Substitutions in a minibinder against a bacterial WYL domain-containing protein

Our target is a bacterial WYL domain-containing protein.

Target sequence: MGGGGSGEERAQALVLRDVAEQGYTVHARITVDAPADEVLARINPTVGVVERVDDDHCVLVTGADSVHTIAAYIGMLGMDFHVTDPPELVAALELMAARYLRALPTHRP

Starting binder sequence: SPAERKRLYKALNLGKILIMNSKVRGEDISKEEIRDALVKEFGVTDEQFEMLYAILYERYLKQ

A model of the two together, with the target as the first chain:
């Protein structure tokens, strides 16, 4: 820039180039038993990248500041999925599954 | 500020997501489409967008 840009502006750009990978604190790769296009149609643009594996499978690569946010992204899919890491996400999903089951009525016909 | 820096990083990440997903669809995403999304989701200014786009171009579009 003519005035060389502000020192704050240059420092901000440098930080983004050097450490910009750390905007979110939790990252996950979720294998989804569905075509990439179907997953792309179901998620909000801010959720993550969908990597095609084959005609019937893809990987959702996502990040958030909480495992609960990522679990919510998974819950919005309505598709079968597989998660092996991170351990804290697996634990959160197990707890959520138990919580969902406790929330359901136990009825007999 | 730390809060502004985090917002800009999240905006950068959205730009990455849009570019990468456009490639999965076999489509080229325009600079204006990326701008519109970053403005809508994160309220980036024109100056902030140009800085973010330069990084996105270098990393994901330049080849």
């Amino acid at each position: 820039m003519g005035g060389g840009g502000s020192g704050e502006e240059r420092a901000q750009a440098l930080v983004l180039r050097d450490v910009a990978e750390q905007g979110y604190t939790v990252h996950a790769r979720i294998t989804v038993d569905a075509p990439a296009d179907e997953v792309l149609a179901r998620i909000n643009p801010t959720v993550g990248v969908v990597e095609r594996v084959d005609d019937d499978h893809c990987v959702l690569v996502t990040g958030a500041d909480s495992v609960h946010t990522i679990a919510a992204y998974i819950g919005m899919l309505g598709m079968d999925f597989h998660v092996t890491d991170p351990p804290e996400l697996v634990a959160a999903l197990e707890l959520m599954a138990a919580r969902y089951l406790r929330a359901l009525p136990t009825h007999r016909p | 500020s730390p809060a502004e820096r985090k917002r800009l990083y999240k905006a950068l990440n959205l730009g990455k997501i849009l570019i990468m997903n456009s490639k999965v669809r076999g489509e080229d995403i325009s600079k204006e489409e990326i701008r519109d999304a970053l403005v809508k989701e994160f309220g980036v200014t024109d100056e902030q967008f140009e800085m973010l786009y330069a990084i996105l171009y270098e990393r994901y579009l330049k080849q």

Every structure and every effect on binding here is computed by a model rather than measured.

We begin with three substitutions in the binder's first helix: p.Tyr9Lys, p.Lys10Glu and p.Ile17Glu. Tyr9 rests on the target's Gln22 and Gly23, Lys10 meets target Tyr24 and forms a salt bridge with Asp65, and Ile17 covers target Gly48 and Val49. The variant's predicted affinity is far lower than the starting design's. The model finds no reliable placement for it. Charge reversal beside an aspartate and new charges at packing positions could each contribute.

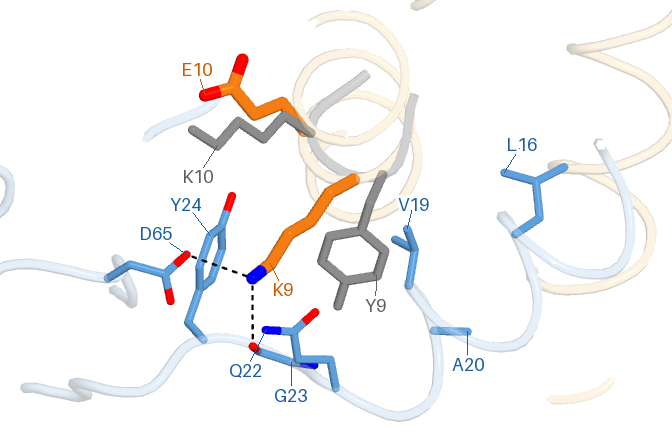
Binder substitutions p.Tyr9Lys and p.Lys10Glu near target Gln22, Gly23, Tyr24 and Asp65, with old side chains gray, new ones orange and target residues blue. Throughout, dashed lines are the polar contacts of just the one model drawn; the description keeps to bonds found in a majority of the models.

The starting design remains our current lead, and we try p.Leu18Met, where the first-helix leucine only grazes target Pro45. Our model suggests that this hinders recognition of the target. The binding mode becomes uncertain, which so faint a contact does not explain.

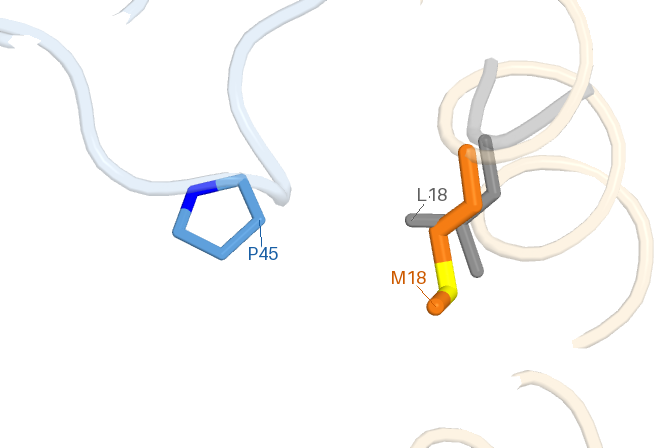
Binder substitution p.Leu18Met beside target Pro45.

Next, p.Lys10Ile replaces only the lysine that touches target Tyr24 and Asp65. The predicted binding verdict is unfavorable. No convincing complex emerges, plausibly because isoleucine offers neither the reach nor the positive charge to pair with the aspartate.

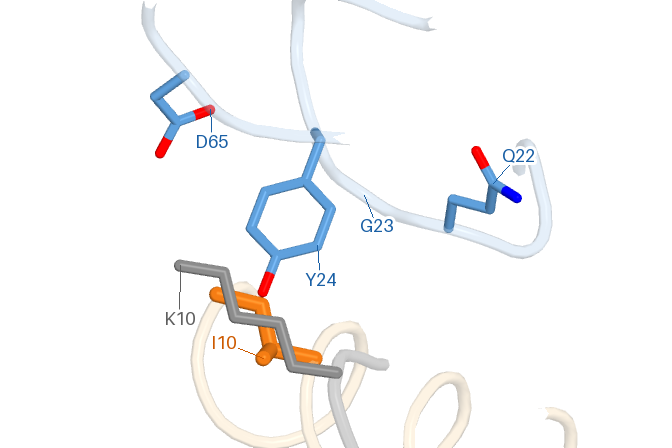
Binder substitution p.Lys10Ile near target Tyr24 and Asp65.

Now we combine p.Leu8Lys, p.Tyr9Leu and p.Asn21Asp in the first helix. Leu8 touches target Leu16, and Tyr9 meets target Gln22 and Gly23. Asn21 lies against target Leu40 and hydrogen-bonds to the backbone of Gly48 and Val50. The binder is expected to hold the target much less tightly. Its placement is unresolved. Aspartate lacks asparagine's side-chain hydrogen-bond donor, but the other two changes could matter as much.

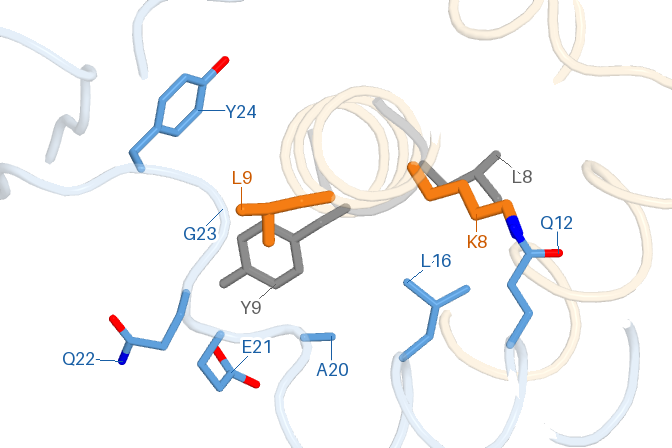
Binder substitutions p.Tyr9Leu and p.Leu8Lys, overlaid on the earlier pose, near target Leu16, Gln22 and Gly23.

In the third helix, p.Arg59Trp replaces an arginine that hydrogen-bonds to the backbone of target Arg17 and pairs with Glu21. Predicted affinity is lower than the current lead's. Without a dependable pose, we can only suspect that the bulky ring fits poorly here.

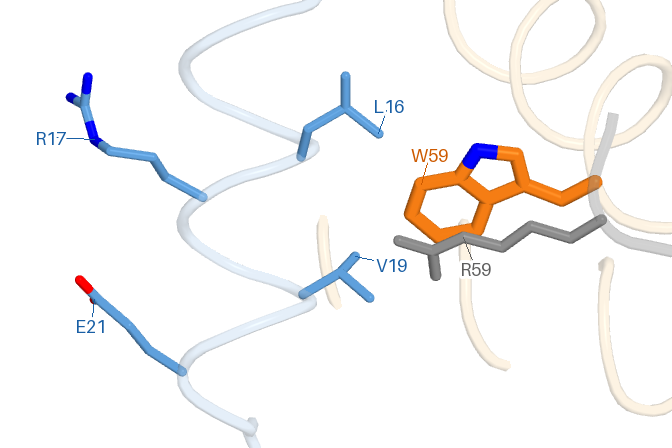
Binder substitution p.Arg59Trp near target Leu16, Arg17 and Glu21.

Next door, p.Glu58Tyr replaces a glutamate that forms a salt bridge with target Arg17. Our model suggests that recognition is essentially unaffected. The tyrosine finds no lasting partner, so that bridge probably contributes little. We keep the glutamate.

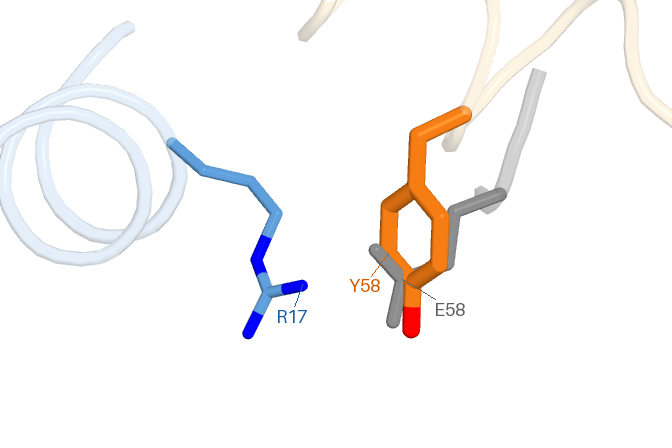
Binder substitution p.Glu58Tyr beside target Arg17.

Then come p.Lys10Met, p.Leu14Met and p.Glu41Asn. Lys10 contacts target Tyr24 and Asp65, while Leu14 and the second helix's Glu41 both lean on target Thr46. The computed verdict is unfavorable. The model cannot dock this variant with confidence. Losing the lysine may suffice, though the changes around target Thr46 are not tested separately.

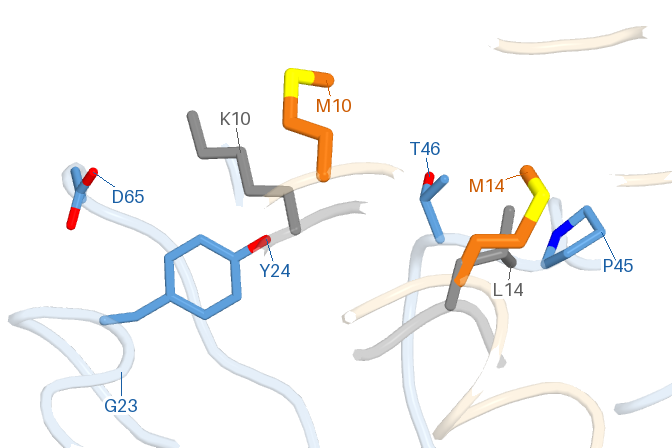
Binder substitutions p.Leu14Met and p.Lys10Met near target Tyr24, Thr46 and Asp65.

Back in the first helix, p.Asn13Phe replaces an asparagine that just brushes target Tyr24. This is predicted to leave the binder holding on much more tightly. The phenylalanine settles against target Tyr24 and Thr62, probably burying surface that the small polar side chain left uncovered. Binder Lys10 also gains contact with target Gly23, and binder Lys16 with target Val49, while binder Lys6 loses its salt bridge to target Asp65. This becomes the current lead.

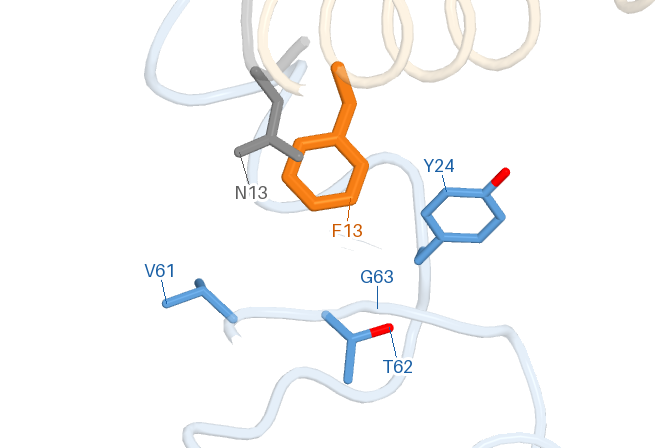
Binder substitution p.Asn13Phe among target Tyr24, Val61, Thr62 and Gly63.

Farther along that helix, p.Val24Leu lengthens a side chain that touches target Leu40. The variant's predicted affinity is higher than the current lead's. Leucine reaches target Ala36 and Val50, while binder Arg25 picks up contact with target Leu40. The extra carbon seems to extend coverage of this hydrophobic patch, and we carry the substitution forward.

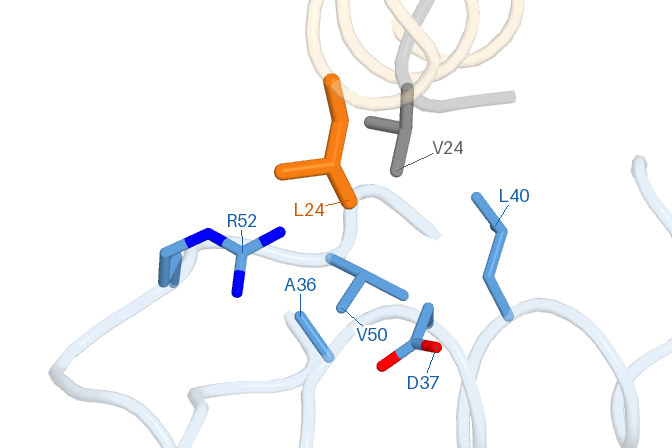
Binder substitution p.Val24Leu near target Ala36, Leu40, Val50 and Arg52.

Now consider p.Arg5Lys, p.Phe13Asn and p.Arg59Leu together. In the current lead, first-helix Arg5 pairs with target Glu21, Phe13 covers target Tyr24 and Thr62, and Arg59 pairs with target Asp18. Our model suggests that the combination hinders recognition. Neither Lys5 nor Leu59 keeps a stable contact, and Asn13 again only skims target Tyr24. Given the earlier single substitution, losing the phenylalanine is the likeliest cause.

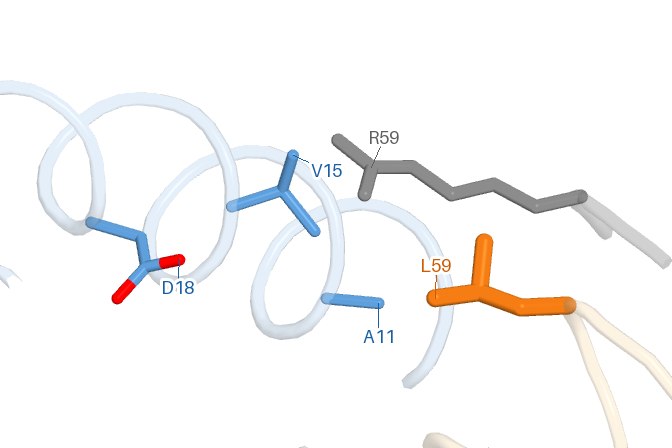
Binder substitution p.Arg59Leu near target Ala11, Val15 and Asp18.

We turn to p.Tyr9His, p.Lys16Val and p.Asn21Trp. Tyr9 lies on target Gln22 and Gly23 and now also hydrogen-bonds to the backbone of Arg17. Lys16 touches target Val49, and Asn21 meets target Leu40 and the backbone of Gly48 and Val50. The predicted verdict is strongly unfavorable. No trustworthy pose appears. Tryptophan is unlikely to reproduce the asparagine's compact hydrogen bonding, but we cannot apportion the loss.

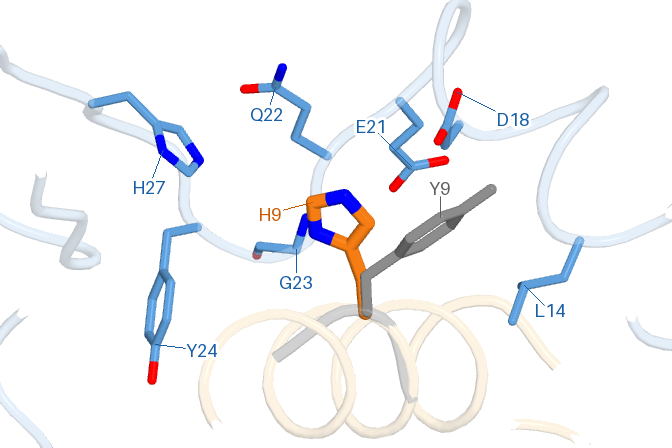
Binder substitution p.Tyr9His, overlaid on the earlier pose, near target Glu21, Gln22, Gly23 and Tyr24.

With p.Ser22Ala, we change a first-helix serine that has no consistent contact with the target. The binder is expected to hold about as tightly as before. Alanine makes no contact either, which probably explains the indifference, and the current lead stands.

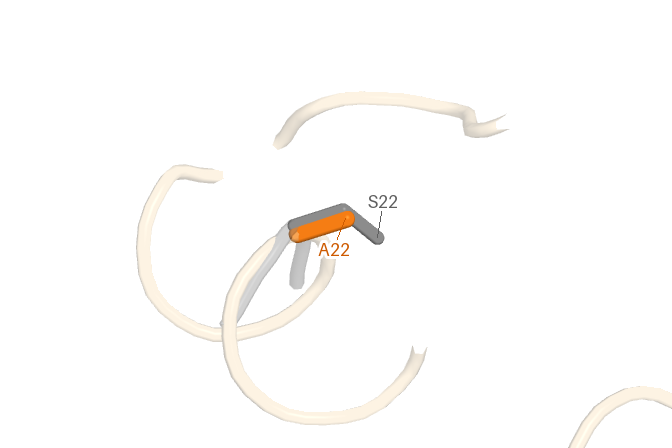
Binder substitution p.Ser22Ala, with no target residue close enough to draw.

Another variant spans all three helices, with p.Arg5Ile, p.Glu41Ile and p.Leu52Glu. Arg5 pairs with target Glu21, Glu41 leans on target Thr46, and Leu52 has no regular target partner. Predicted affinity is far below the current lead's. Ile5 loses the salt bridge, Ile41 scarcely reaches target Thr46, and Glu52 stays out of contact. A charge at position 52 might also disturb the binder's own packing, although these contacts cannot show that.

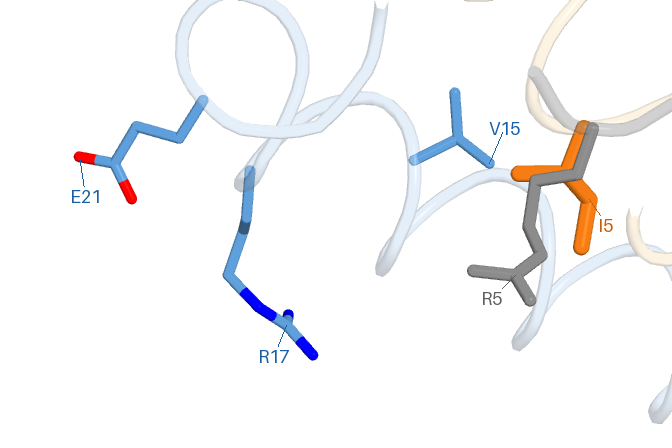
Binder substitution p.Arg5Ile near target Val15, Arg17 and Glu21.

Next are p.Lys10Phe, p.Leu24Met and p.Met51Gln. Lys10 engages target Gly23, Tyr24 and Asp65, and Leu24 meets target Ala36 and Val50. Met51, in the third helix, has no persistent target contact in the current lead. Our model suggests that recognition is severely hindered. The complex is poorly defined. Removing the lysine's charge is again a suspect, though it is not isolated here.

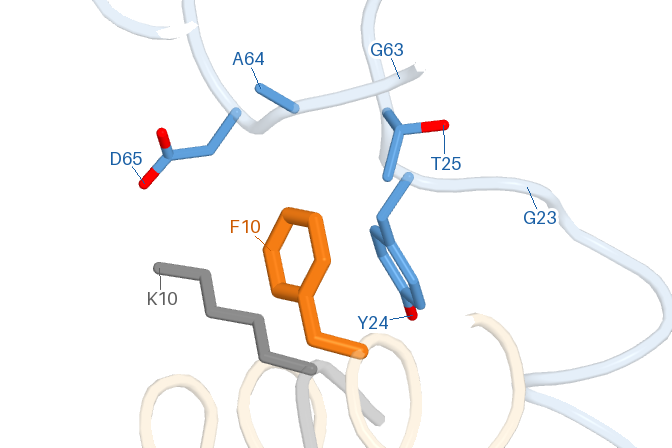
Binder substitution p.Lys10Phe near target Gly23, Tyr24 and Asp65.

Now take p.Met20Lys, p.Ser22Ala and p.Arg59Leu. First-helix Met20 rests on target Val49, Ser22 has no partner, and Arg59 pairs with target Asp18. The computed verdict is favorable. Lys20 still lies on target Val49, presumably through its hydrocarbon stem, Ala22 remains out of contact, and Leu59 trades the salt bridge for packing against target Leu16. Since alanine alone was neutral, the gain probably involves position 20, position 59 or both. Leu59 made no such contact in the earlier variant that lost Phe13, so its value may depend on context. All three substitutions enter the current lead.

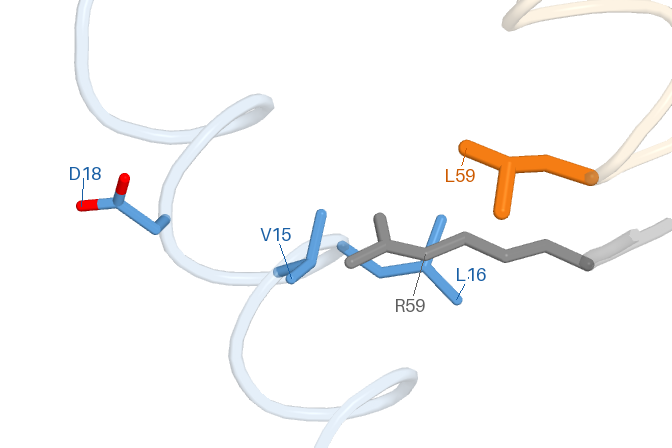
Binder substitution p.Arg59Leu near target Val15, Leu16 and Asp18.

We then try p.Lys10Leu, p.Lys20Trp and p.Glu41Asn. Lys10 contacts target Gly23, Tyr24 and Asp65, Lys20 touches target Val49, and Glu41 meets target Thr46. The binder is predicted to hold much less tightly. The model settles on no clear arrangement. This fits the other replacements of Lys10, though the bulky tryptophan or the shorter asparagine may add to the loss.

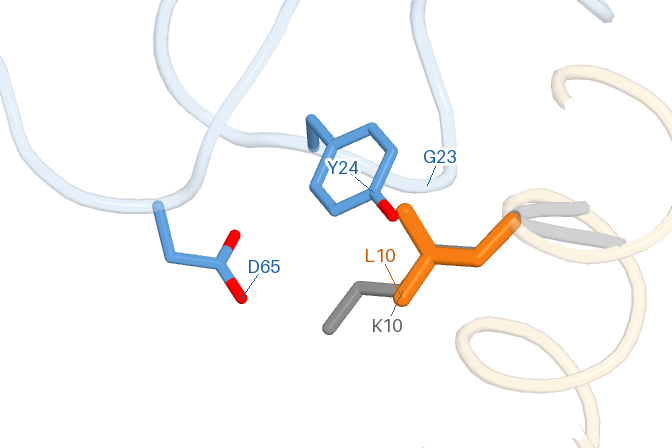
Binder substitution p.Lys10Leu, overlaid on the earlier pose, near target Gly23, Tyr24 and Asp65.

The best design overall therefore carries p.Asn13Phe, p.Met20Lys, p.Ser22Ala, p.Val24Leu and p.Arg59Leu. It is predicted to bind far better than the starting design, and its interface is modelled with confidence.

Final binder sequence: SPAERKRLYKALFLGKILIKNAKLRGEDISKEEIRDALVKEFGVTDEQFEMLYAILYELYLKQ

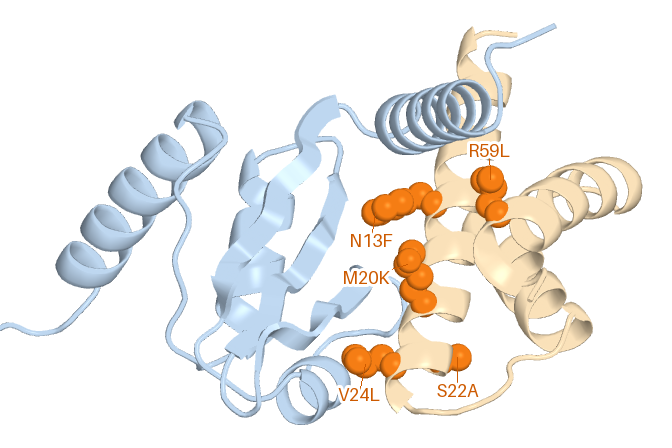
The final complex, with the target pale blue, the binder pale orange and side chains that differ from the start as orange spheres.

So what does this target want? The predictions favor an interface carried mainly by the binder's first helix. The clearest gains come from an aromatic ring at position 13, against target Tyr24 and Thr62, and a leucine at position 24, which finally sits against target Val50 and Arg52. They also favor lysine at position 10, paired with target Asp65, since every variant replacing it fares worse.

The modelled interface also uses binder Tyr9 on target Val19, Gln22 and Gly23, and binder Asn21 for hydrogen bonds to the target backbone. Hydrophobic packing comes from binder Leu12 on target Val19, Leu14 on target Thr46, and Ile17 on target Gly48 and Val49. These residues look worth keeping, though none was changed alone. Binder Lys20 and Leu59 are favored only as part of a combination, while positions 22 and 58 tolerate the substitutions tried.

The predictions argue against methionine at binder position 18, tryptophan at 59, and acidic or hydrophobic side chains at 10. More tentatively, they discourage putting charges in place of the binder's Ile17 or Leu52.